A phenylalanine sits at one end of this binding site's sequence, its flat, oily ring carried on a helix just beyond an acidic loop. The site also takes in a stretch of isoleucines and leucines flanked by more acidic residues. The target is a CMP/dCMP-type deaminase domain-containing protein from Bacteroidota, and the design is an 86-residue helical minibinder.

The target sequence: MTDHGYFLKKALEVAKRSLDKGNLPFGCIMTGPDDIILLEGENTVITDQNRIAHCEINLIRQLSSEVDLHFLEHCTLYASTEPCAMCAGAIFWSGIGTVVYALGKDAYHHIAGTCDPAHRLDMPVRRLLEQGGRSMTVLGPLLEEEAIACYEKWTGEKR

The starting binder: SFAEELTEEQLEEFEESFQNMFPDAPEEEVEELVEEQKEELADAVEEYFGEVTSGELTEEQQEKRKQLASKVMHNMVFKYNRRRKR

The predicted pose of the binder on its target:
């Protein structure tokens, strides 16, 4: 049985690397069918000067369209925080079969201080992906206390 | 030795997994990337599993094997992606 907690902790480590480099505190990984980490993605919105350089986008951009979809449907993307609607769509088109996330978006917005509706894109990842034409597995939130702890020294998006 | 067999098994697994991730990569290039990892992998396998004399790894040992595999795969993917950016 796959230990999702272990891999979510790895995604949180990637999120910490993003924060340490001056980016937003988001990270993700992708595992293959044998529970080997194949790809990592950091948030690079600040360092790349690119507002859509989310960790999920950066991870998925590494996948060639030539990758076998049967292989990808047995891969899992682990995200430190619930993917936004943009990234959820990217995950759908990528062919990855399973998404697991640690921190939910509501909890994130309370920590980040982004409760203003103008700074939120409120679409639950599970609801969006259920509209898609292929079956996908979505698990989360999980390990929220550990995910929240990753933000202890972070002062939010407006700083 | 068992450590040597474990190393060879992992190298084969890396080649297969890498080819799944990059199906257009030439086999020679994949073999080269795997070979570049061989010394460091062999050293790590001997360090962590050199005393193992059977094929049954404990749960802790299996976890360590996965950690080694993930590190090697990360290095291979990183090197390959840098080559393709050119």
């Amino acid at each position: 049985m796959t230990d999702h907690g272990y891999f979510l902790k790895k995604a949180l480590e990637v999120a910490k690397r993003s924060l340490d480099k001056g980016n937003l505190p988001f990270g993700c990984i992708m595992t293959g069918p044998d529970d080997i980490i194949l790809l990592e993605g950091e948030n690079t919105v600040i360092t790349d000067q690119n507002r859509i350089a989310h960790c999920e986008i950066n991870l998925i951009r590494q996948l060639s369209s030539e990758v076998d979809l049967h292989f990808l449907e047995h891969c899992t993307l682990y995200a430190s925080t619930e993917p936004c609607a943009m990234c959820a769509g990217a995950i759908f088109w990528s062919g990855i079969g399973t998404v697991v996330y640690a921190l939910g978006k509501d909890a994130y917005h309370h920590i980040a201080g982004t409760c203003d509706p103008a700074h939120r894109l409120d679409m639950p990842v599970r609801r969006l992906l259920e509209q898609g034409g292929r079956s996908m597995t979505v698990l989360g939130p999980l390990l929220e206390e550990e995910a929240i702890a990753c933000y202890e020294k972070w002062t939010g998006e407006k700083r | 030795s068992f450590a040597e067999e474990l190393t060879e098994e992992q190298l084969e697994e890396f080649e297969e997994s890498f080819q799944n991730m990059f199906p257009d990569a030439p086999e020679e290039e994949v073999e080269e990337l795997v070979e570049e990892q061989k010394e460091e992998l062999a050293d790590a396998v001997e360090e962590y599993f050199g005393e193992v004399t059977s094929g049954e790894l404990t749960e802790e040992q299996q976890e360590k094997r996965k950690q080694l595999a993930s590190k090697v795969m990360h290095n291979m993917v990183f090197k390959y992606n840098r080559r393709r950016k050119r």

All structures and binding effects here are computed, and it would take experiments to confirm them. The starting binder has no reliably predicted position on the target. Each step alters the best design so far, and its substitutions carry forward only if the prediction improves.

We begin with Q37→E + K66→N, and relative to the starting design, predicted binding deteriorates. Both substitutions make the binder more negative, adding an acid to helix 2 and removing a base from helix 3. Neither version docks convincingly, so contacts cannot explain the decline.

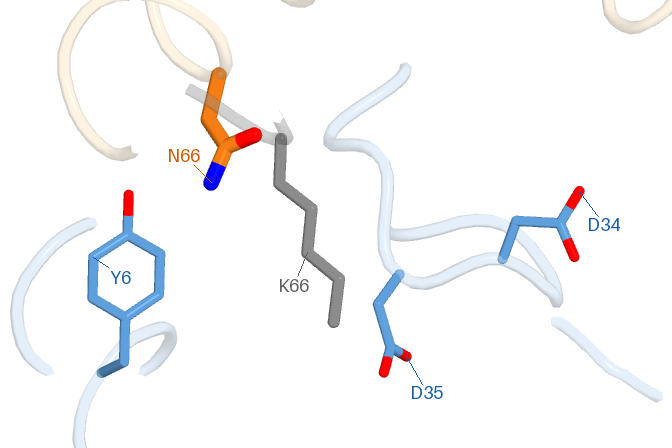
Binder substitution K66→N, with the old side chain in gray, the new one in orange and target residues Y6, D34 and D35 in blue. Only one of the repeated predictions is pictured each time, with dashes for its possible hydrogen bonds; the discussion ignores those that don't recur across predictions.

S70→Q is predicted to make the binder stick less tightly. A small hydroxyl side chain on helix 3 becomes a longer amide, but there is still no trustworthy complex in which to find a cause.

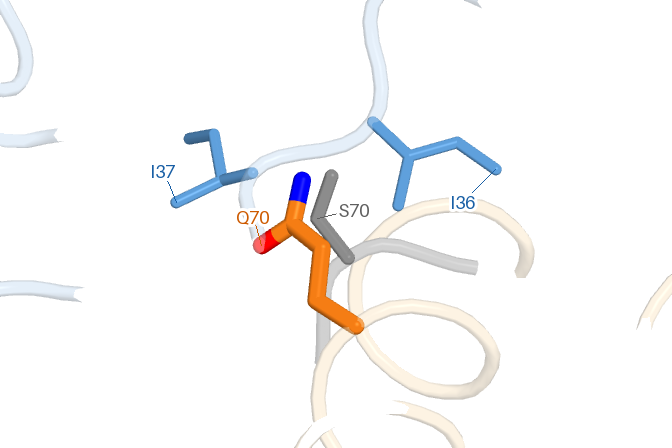
Binder substitution S70→Q with target residues I36 and I37.

The binder with N20→S + D24→Y + N81→W should bind less avidly than the starting design. This shortens a side chain on helix 1 and adds aromatic rings to the following loop and to helix 3. The placement stays uncertain, leaving the result unexplained.

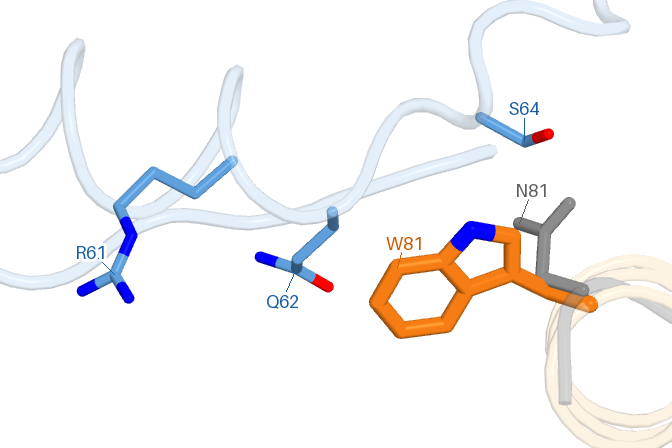
Binder substitution N81→W with target R61, Q62 and S64, the old binder overlaid on the new pose.

With V77→I, predicted binding improves, and the substitution is kept. The model now settles on a definite complex, in which I77 on helix 3 rests against L38 and L39 of a target strand. Isoleucine is branched like valine but one carbon larger, and the extra reach probably helps it meet these two leucines.

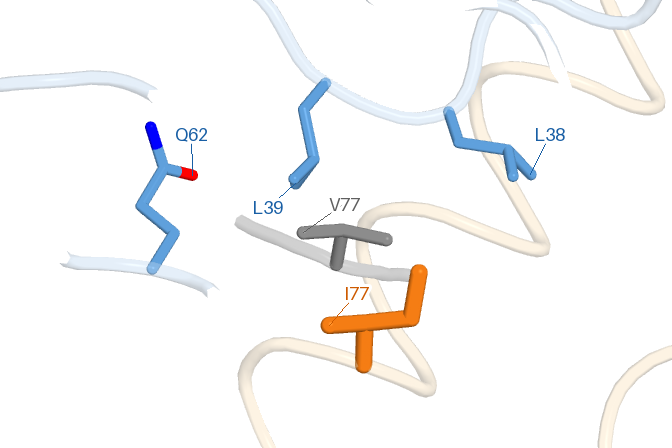
Binder substitution V77→I with target L38, L39 and Q62.

F22→Q + P23→N + M73→Y makes the modelled binder stick far less tightly. In the binder's loop, F22 lay against target E66 and V67, and P23 against D68, while M73 on helix 3 met target L38. The variant has no dependable placement. Two polar amides may give up nonpolar packing, or tyrosine may fit poorly where flexible methionine sat.

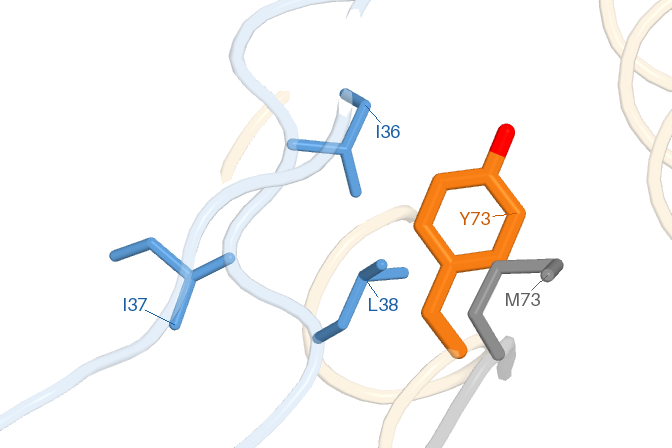
Binder substitution M73→Y overlaid on the earlier pose, with target I36, I37 and L38.

The binder with P23→H + S70→L should bind much less avidly than the best design so far. S70 touched target I37 and hydrogen-bonded to its backbone, a bond that leucine's side chain cannot make. The loop also gives up its rigid proline beside target D68. Either change could be why the docking becomes uncertain.

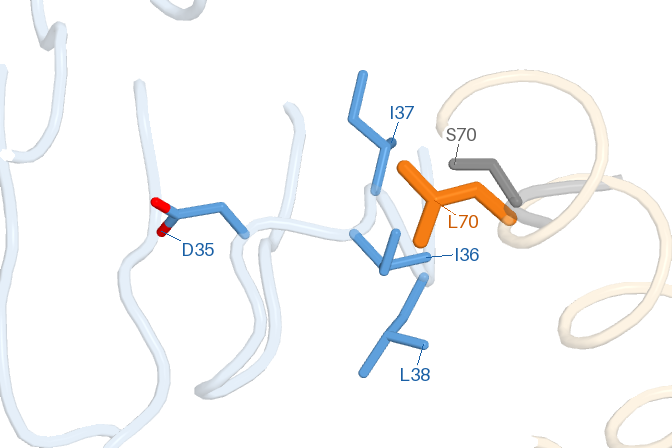
Binder substitution S70→L overlaid on the earlier pose, with target D35, I36, I37 and L38.

For A69→Y, computed binding deteriorates. The alanine on helix 3 sat against target I36, and with tyrosine the model no longer settles on a complex. Since this substitution comes alone, a reasonable inference is that the spot has room for a methyl group but little for a ring.

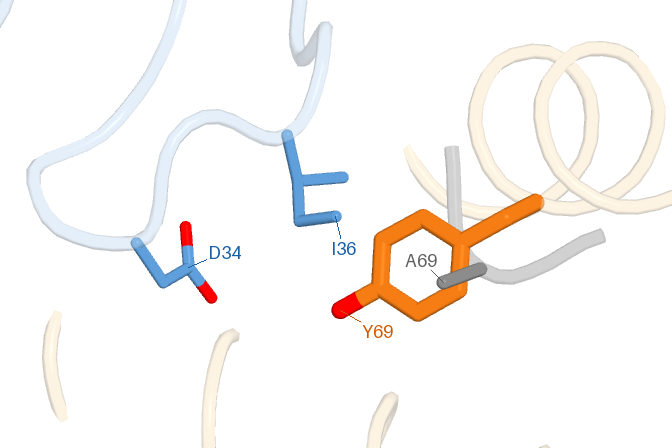
Binder substitution A69→Y with target D34 and I36.

N20→H + F22→K is expected to loosen the binder's hold. N20 on helix 1 leaned on the target's phenylalanine, F71, and F22 covered target E66 and V67. A lysine near a glutamate might look attractive, but it would probably cover the valine less well. The new contacts are too uncertain to check that idea.

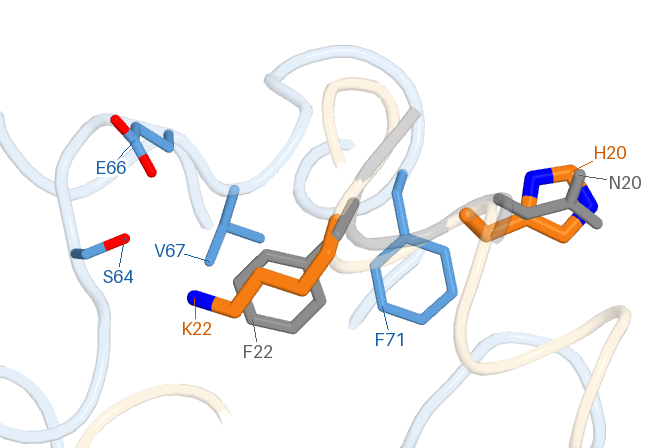
Binder substitutions N20→H + F22→K overlaid on the earlier pose, with target S64, E66, V67 and F71.

The binder with M21→I + S70→K + N81→Q should bind far less avidly. M21 on helix 1 nestled against target V67 and F71 and shared a backbone-to-backbone hydrogen bond with D68. S70 and N81 bonded to the target backbone at I37 and Q62. Such bonds need precise spacing, which longer side chains may upset, though the variant yields no reliable structure to show it.

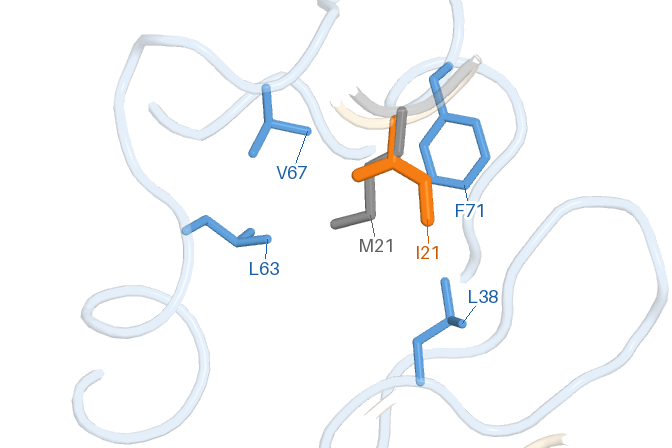
Binder substitution M21→I overlaid on the earlier pose, with target L38, L63, V67 and F71.

With L57→P + Q67→E + N81→A, predicted binding deteriorates sharply. L57, in a loop, had no lasting target contact, and Q67 on helix 3 only grazed target K10. Alanine cannot supply the side-chain bond from N81 to target Q62, making it a natural suspect, but the proline could also distort the binder. Again no clear docking emerges.

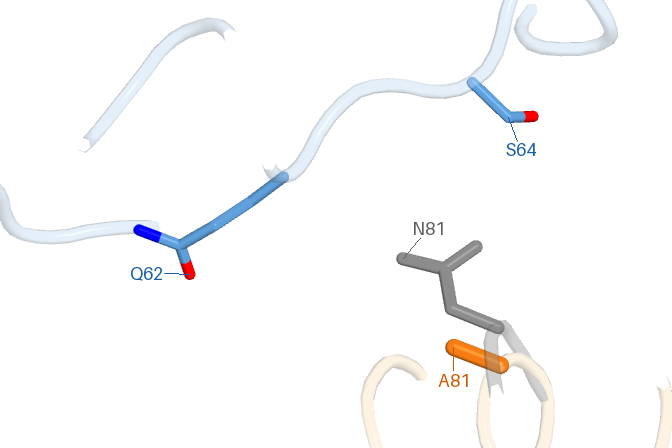
Binder substitution N81→A overlaid on the earlier pose, with target Q62 and S64.

Put simply, S17→I + Q67→Y is predicted to make this binder stick far more tightly. Serine on helix 1 only brushed target D34 and F71, whereas isoleucine presses against P33 and F71. Y67 makes no persistent contact. Elsewhere, binder H74 gains packing with target L39, and binder E63 loses it with Y6. The new hydrophobic contact at 17 is a plausible cause, although the pair is not separated. Both substitutions carry forward.

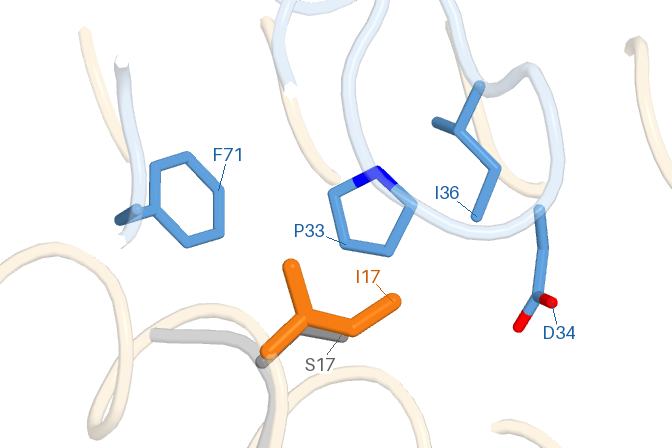
Binder substitution S17→I with target P33, D34, I36 and F71.

The binder with Y80→L + N81→G should bind much less avidly than this new best design. On helix 3, Y80 lay against target E66 and hydrogen-bonded to it, while N81 held the backbone of Q62. Neither replacement keeps a stable contact, and glycine may also weaken the helix. Farther away, binder H74 loses a bond to the backbone of target L38, and binder I17 leaves P33.

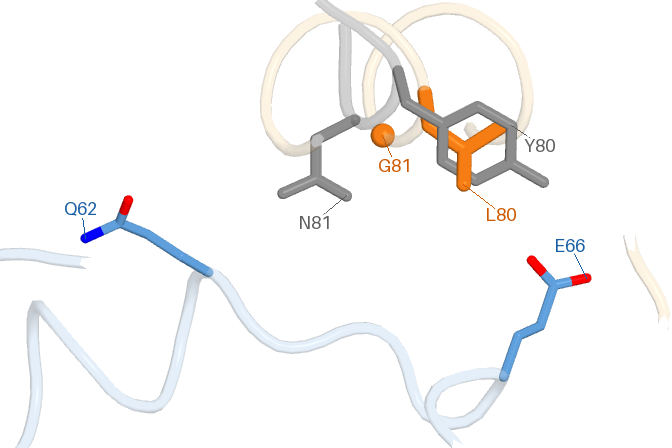
Binder substitutions Y80→L + N81→G with target Q62 and E66.

For N20→D + S70→N + Y80→E, modelled binding falls steeply. D20 still meets target F71, and N70 preserves the packing and backbone bond at target I37. E80, however, loses the tyrosine's hold on target E66, and the two acids may repel. That points toward position 80 without isolating it. New contacts, including a salt bridge from binder E63 to target K10, do not make up the loss.

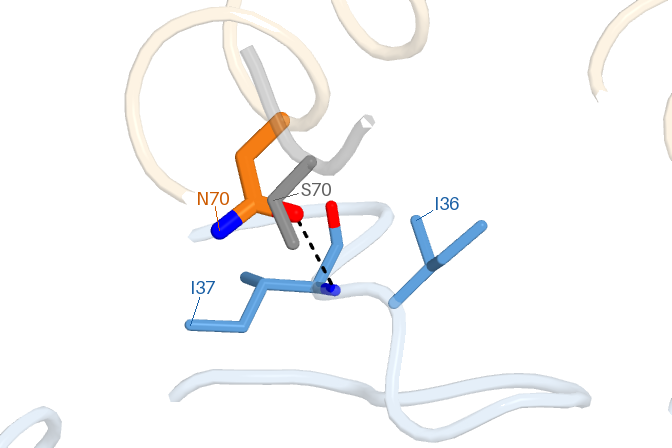
Binder substitution S70→N with target I36 and I37.

E8→D + Y67→L + H74→R tightens the predicted grip, and all three are kept. H74 on helix 3 touched target L39 and bonded to the backbone of L38. Arginine trades that bond for packing along I37, L38, L39 and E40, plus a salt bridge to E40. Its long stem and positive tip seem well matched to an oily stretch ending in an acid. Position 8 on helix 1 stays out of contact, L67 only skims target Y6 and K10, and binder I17 gives up target P33.

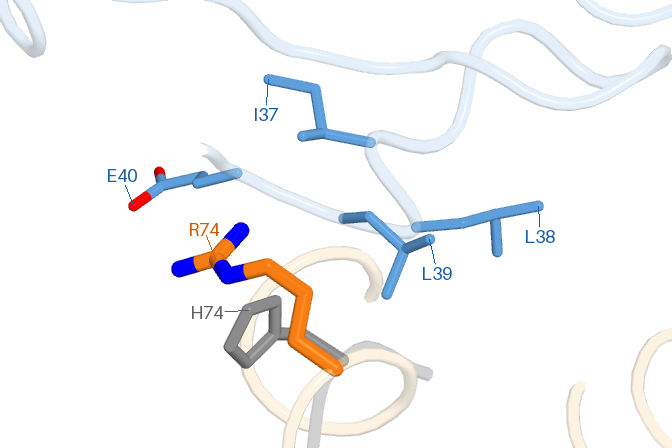
Binder substitution H74→R with target I37, L38, L39 and E40.

The binder with R74→H should bind far less avidly than the best design so far. The restored histidine makes only glancing contact with target L38, L39, E40 and Q62, and the salt bridge is gone. Because D8 and L67 remain, this step isolates arginine's value in that background, likely a mix of reach and charge.

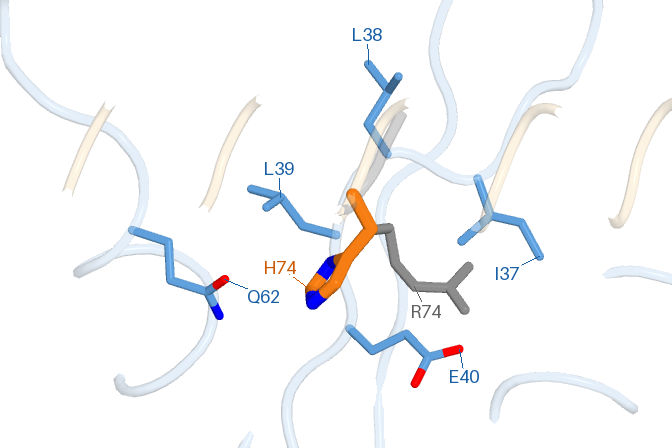
Binder substitution R74→H with target I37, L38, L39, E40 and Q62.

With P23→Y + I77→M, expected binding deteriorates greatly. Y23 still touches target D68, but M77 meets only L39 of the leucine pair. Binder M21 picks up target L38, while binder R74 and Y80 lose their packing on I37 and E66, respectively. Isoleucine's compact branch may seat helix 3 better, though losing the proline could matter too.

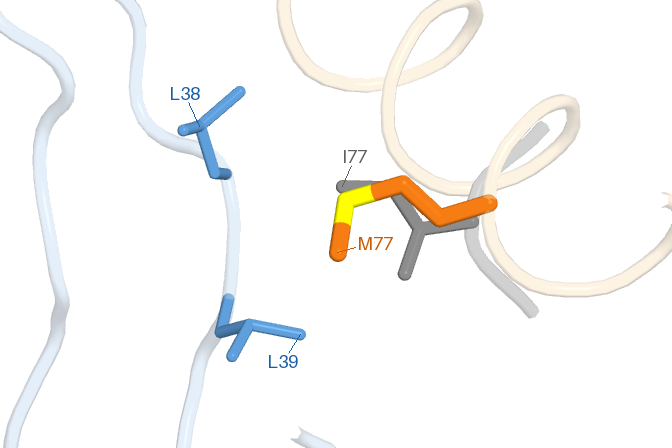
Binder substitution I77→M with target L38 and L39.

M21→N + E63→W is predicted to make the binder stick much less tightly. Short, polar asparagine seems a poor replacement for methionine against target V67 and F71. On helix 3, bulky tryptophan replaces a glutamate that touched and hydrogen-bonded to target Y6. The variant cannot be placed with confidence, and either substitution may be responsible.

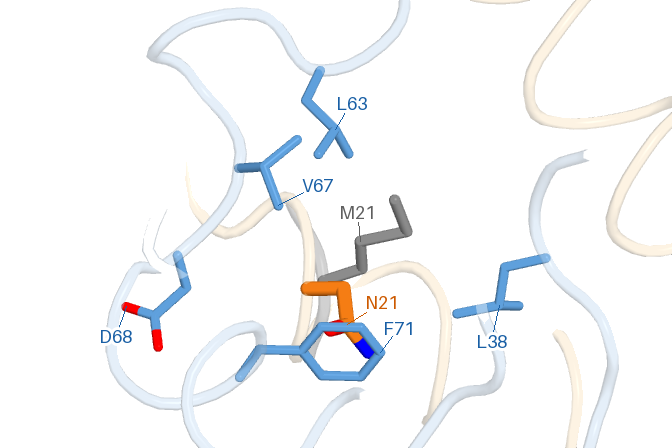
Binder substitution M21→N overlaid on the earlier pose, with target L38, L63, V67, D68 and F71.

The best design overall carries E8→D + S17→I + Q67→L + H74→R + V77→I. It is predicted to bind far better than the start, with a confidently modelled interface.

Its sequence: SFAEELTDEQLEEFEEIFQNMFPDAPEEEVEELVEEQKEELADAVEEYFGEVTSGELTEEQQEKRKLLASKVMRNMIFKYNRRRKR

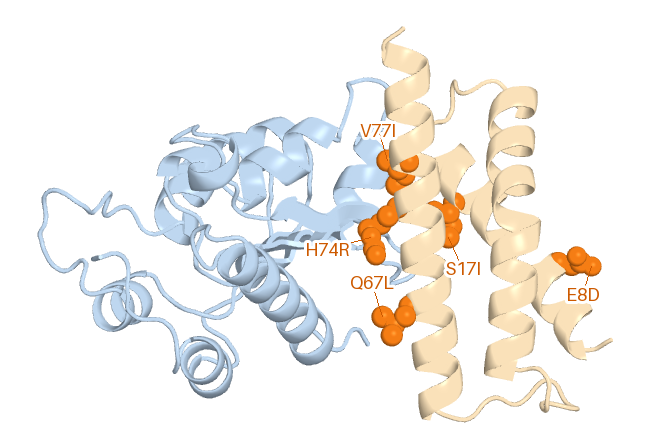
The whole final complex, with the target in pale blue, the binder in pale orange and the side chains that differ from the start as orange spheres.

So what does this target want? The predictions favor a helix laid along its I36 to E40 stretch. The clearest evidence, from single substitutions, is for a branched hydrophobic isoleucine at binder position 77 against both leucines, a long, positive arginine at 74 reaching target E40, and alanine rather than tyrosine at 69. Beside them, binder M73 covers target I36 and L38, and the small, polar S70 bonds to the backbone of I37.

They also favor nonpolar cover for target V67 and F71, supplied by binder I17, M21 and F22, with P23 against target D68. Polar contacts complete the interface: binder Y80 and R84 engage target E66, N81 bonds to the backbone of Q62, and E63 bonds to Y6. These preferences are less certain, since they rest on grouped substitutions or, for R84, on the modelled structure alone.

The changes to avoid, as far as the predictions go, are bulk at binder positions 69 and 70, polar replacements at 21 and 22, histidine in place of arginine at 74, and side chains that give up the hydrogen bonds at 80 and 81.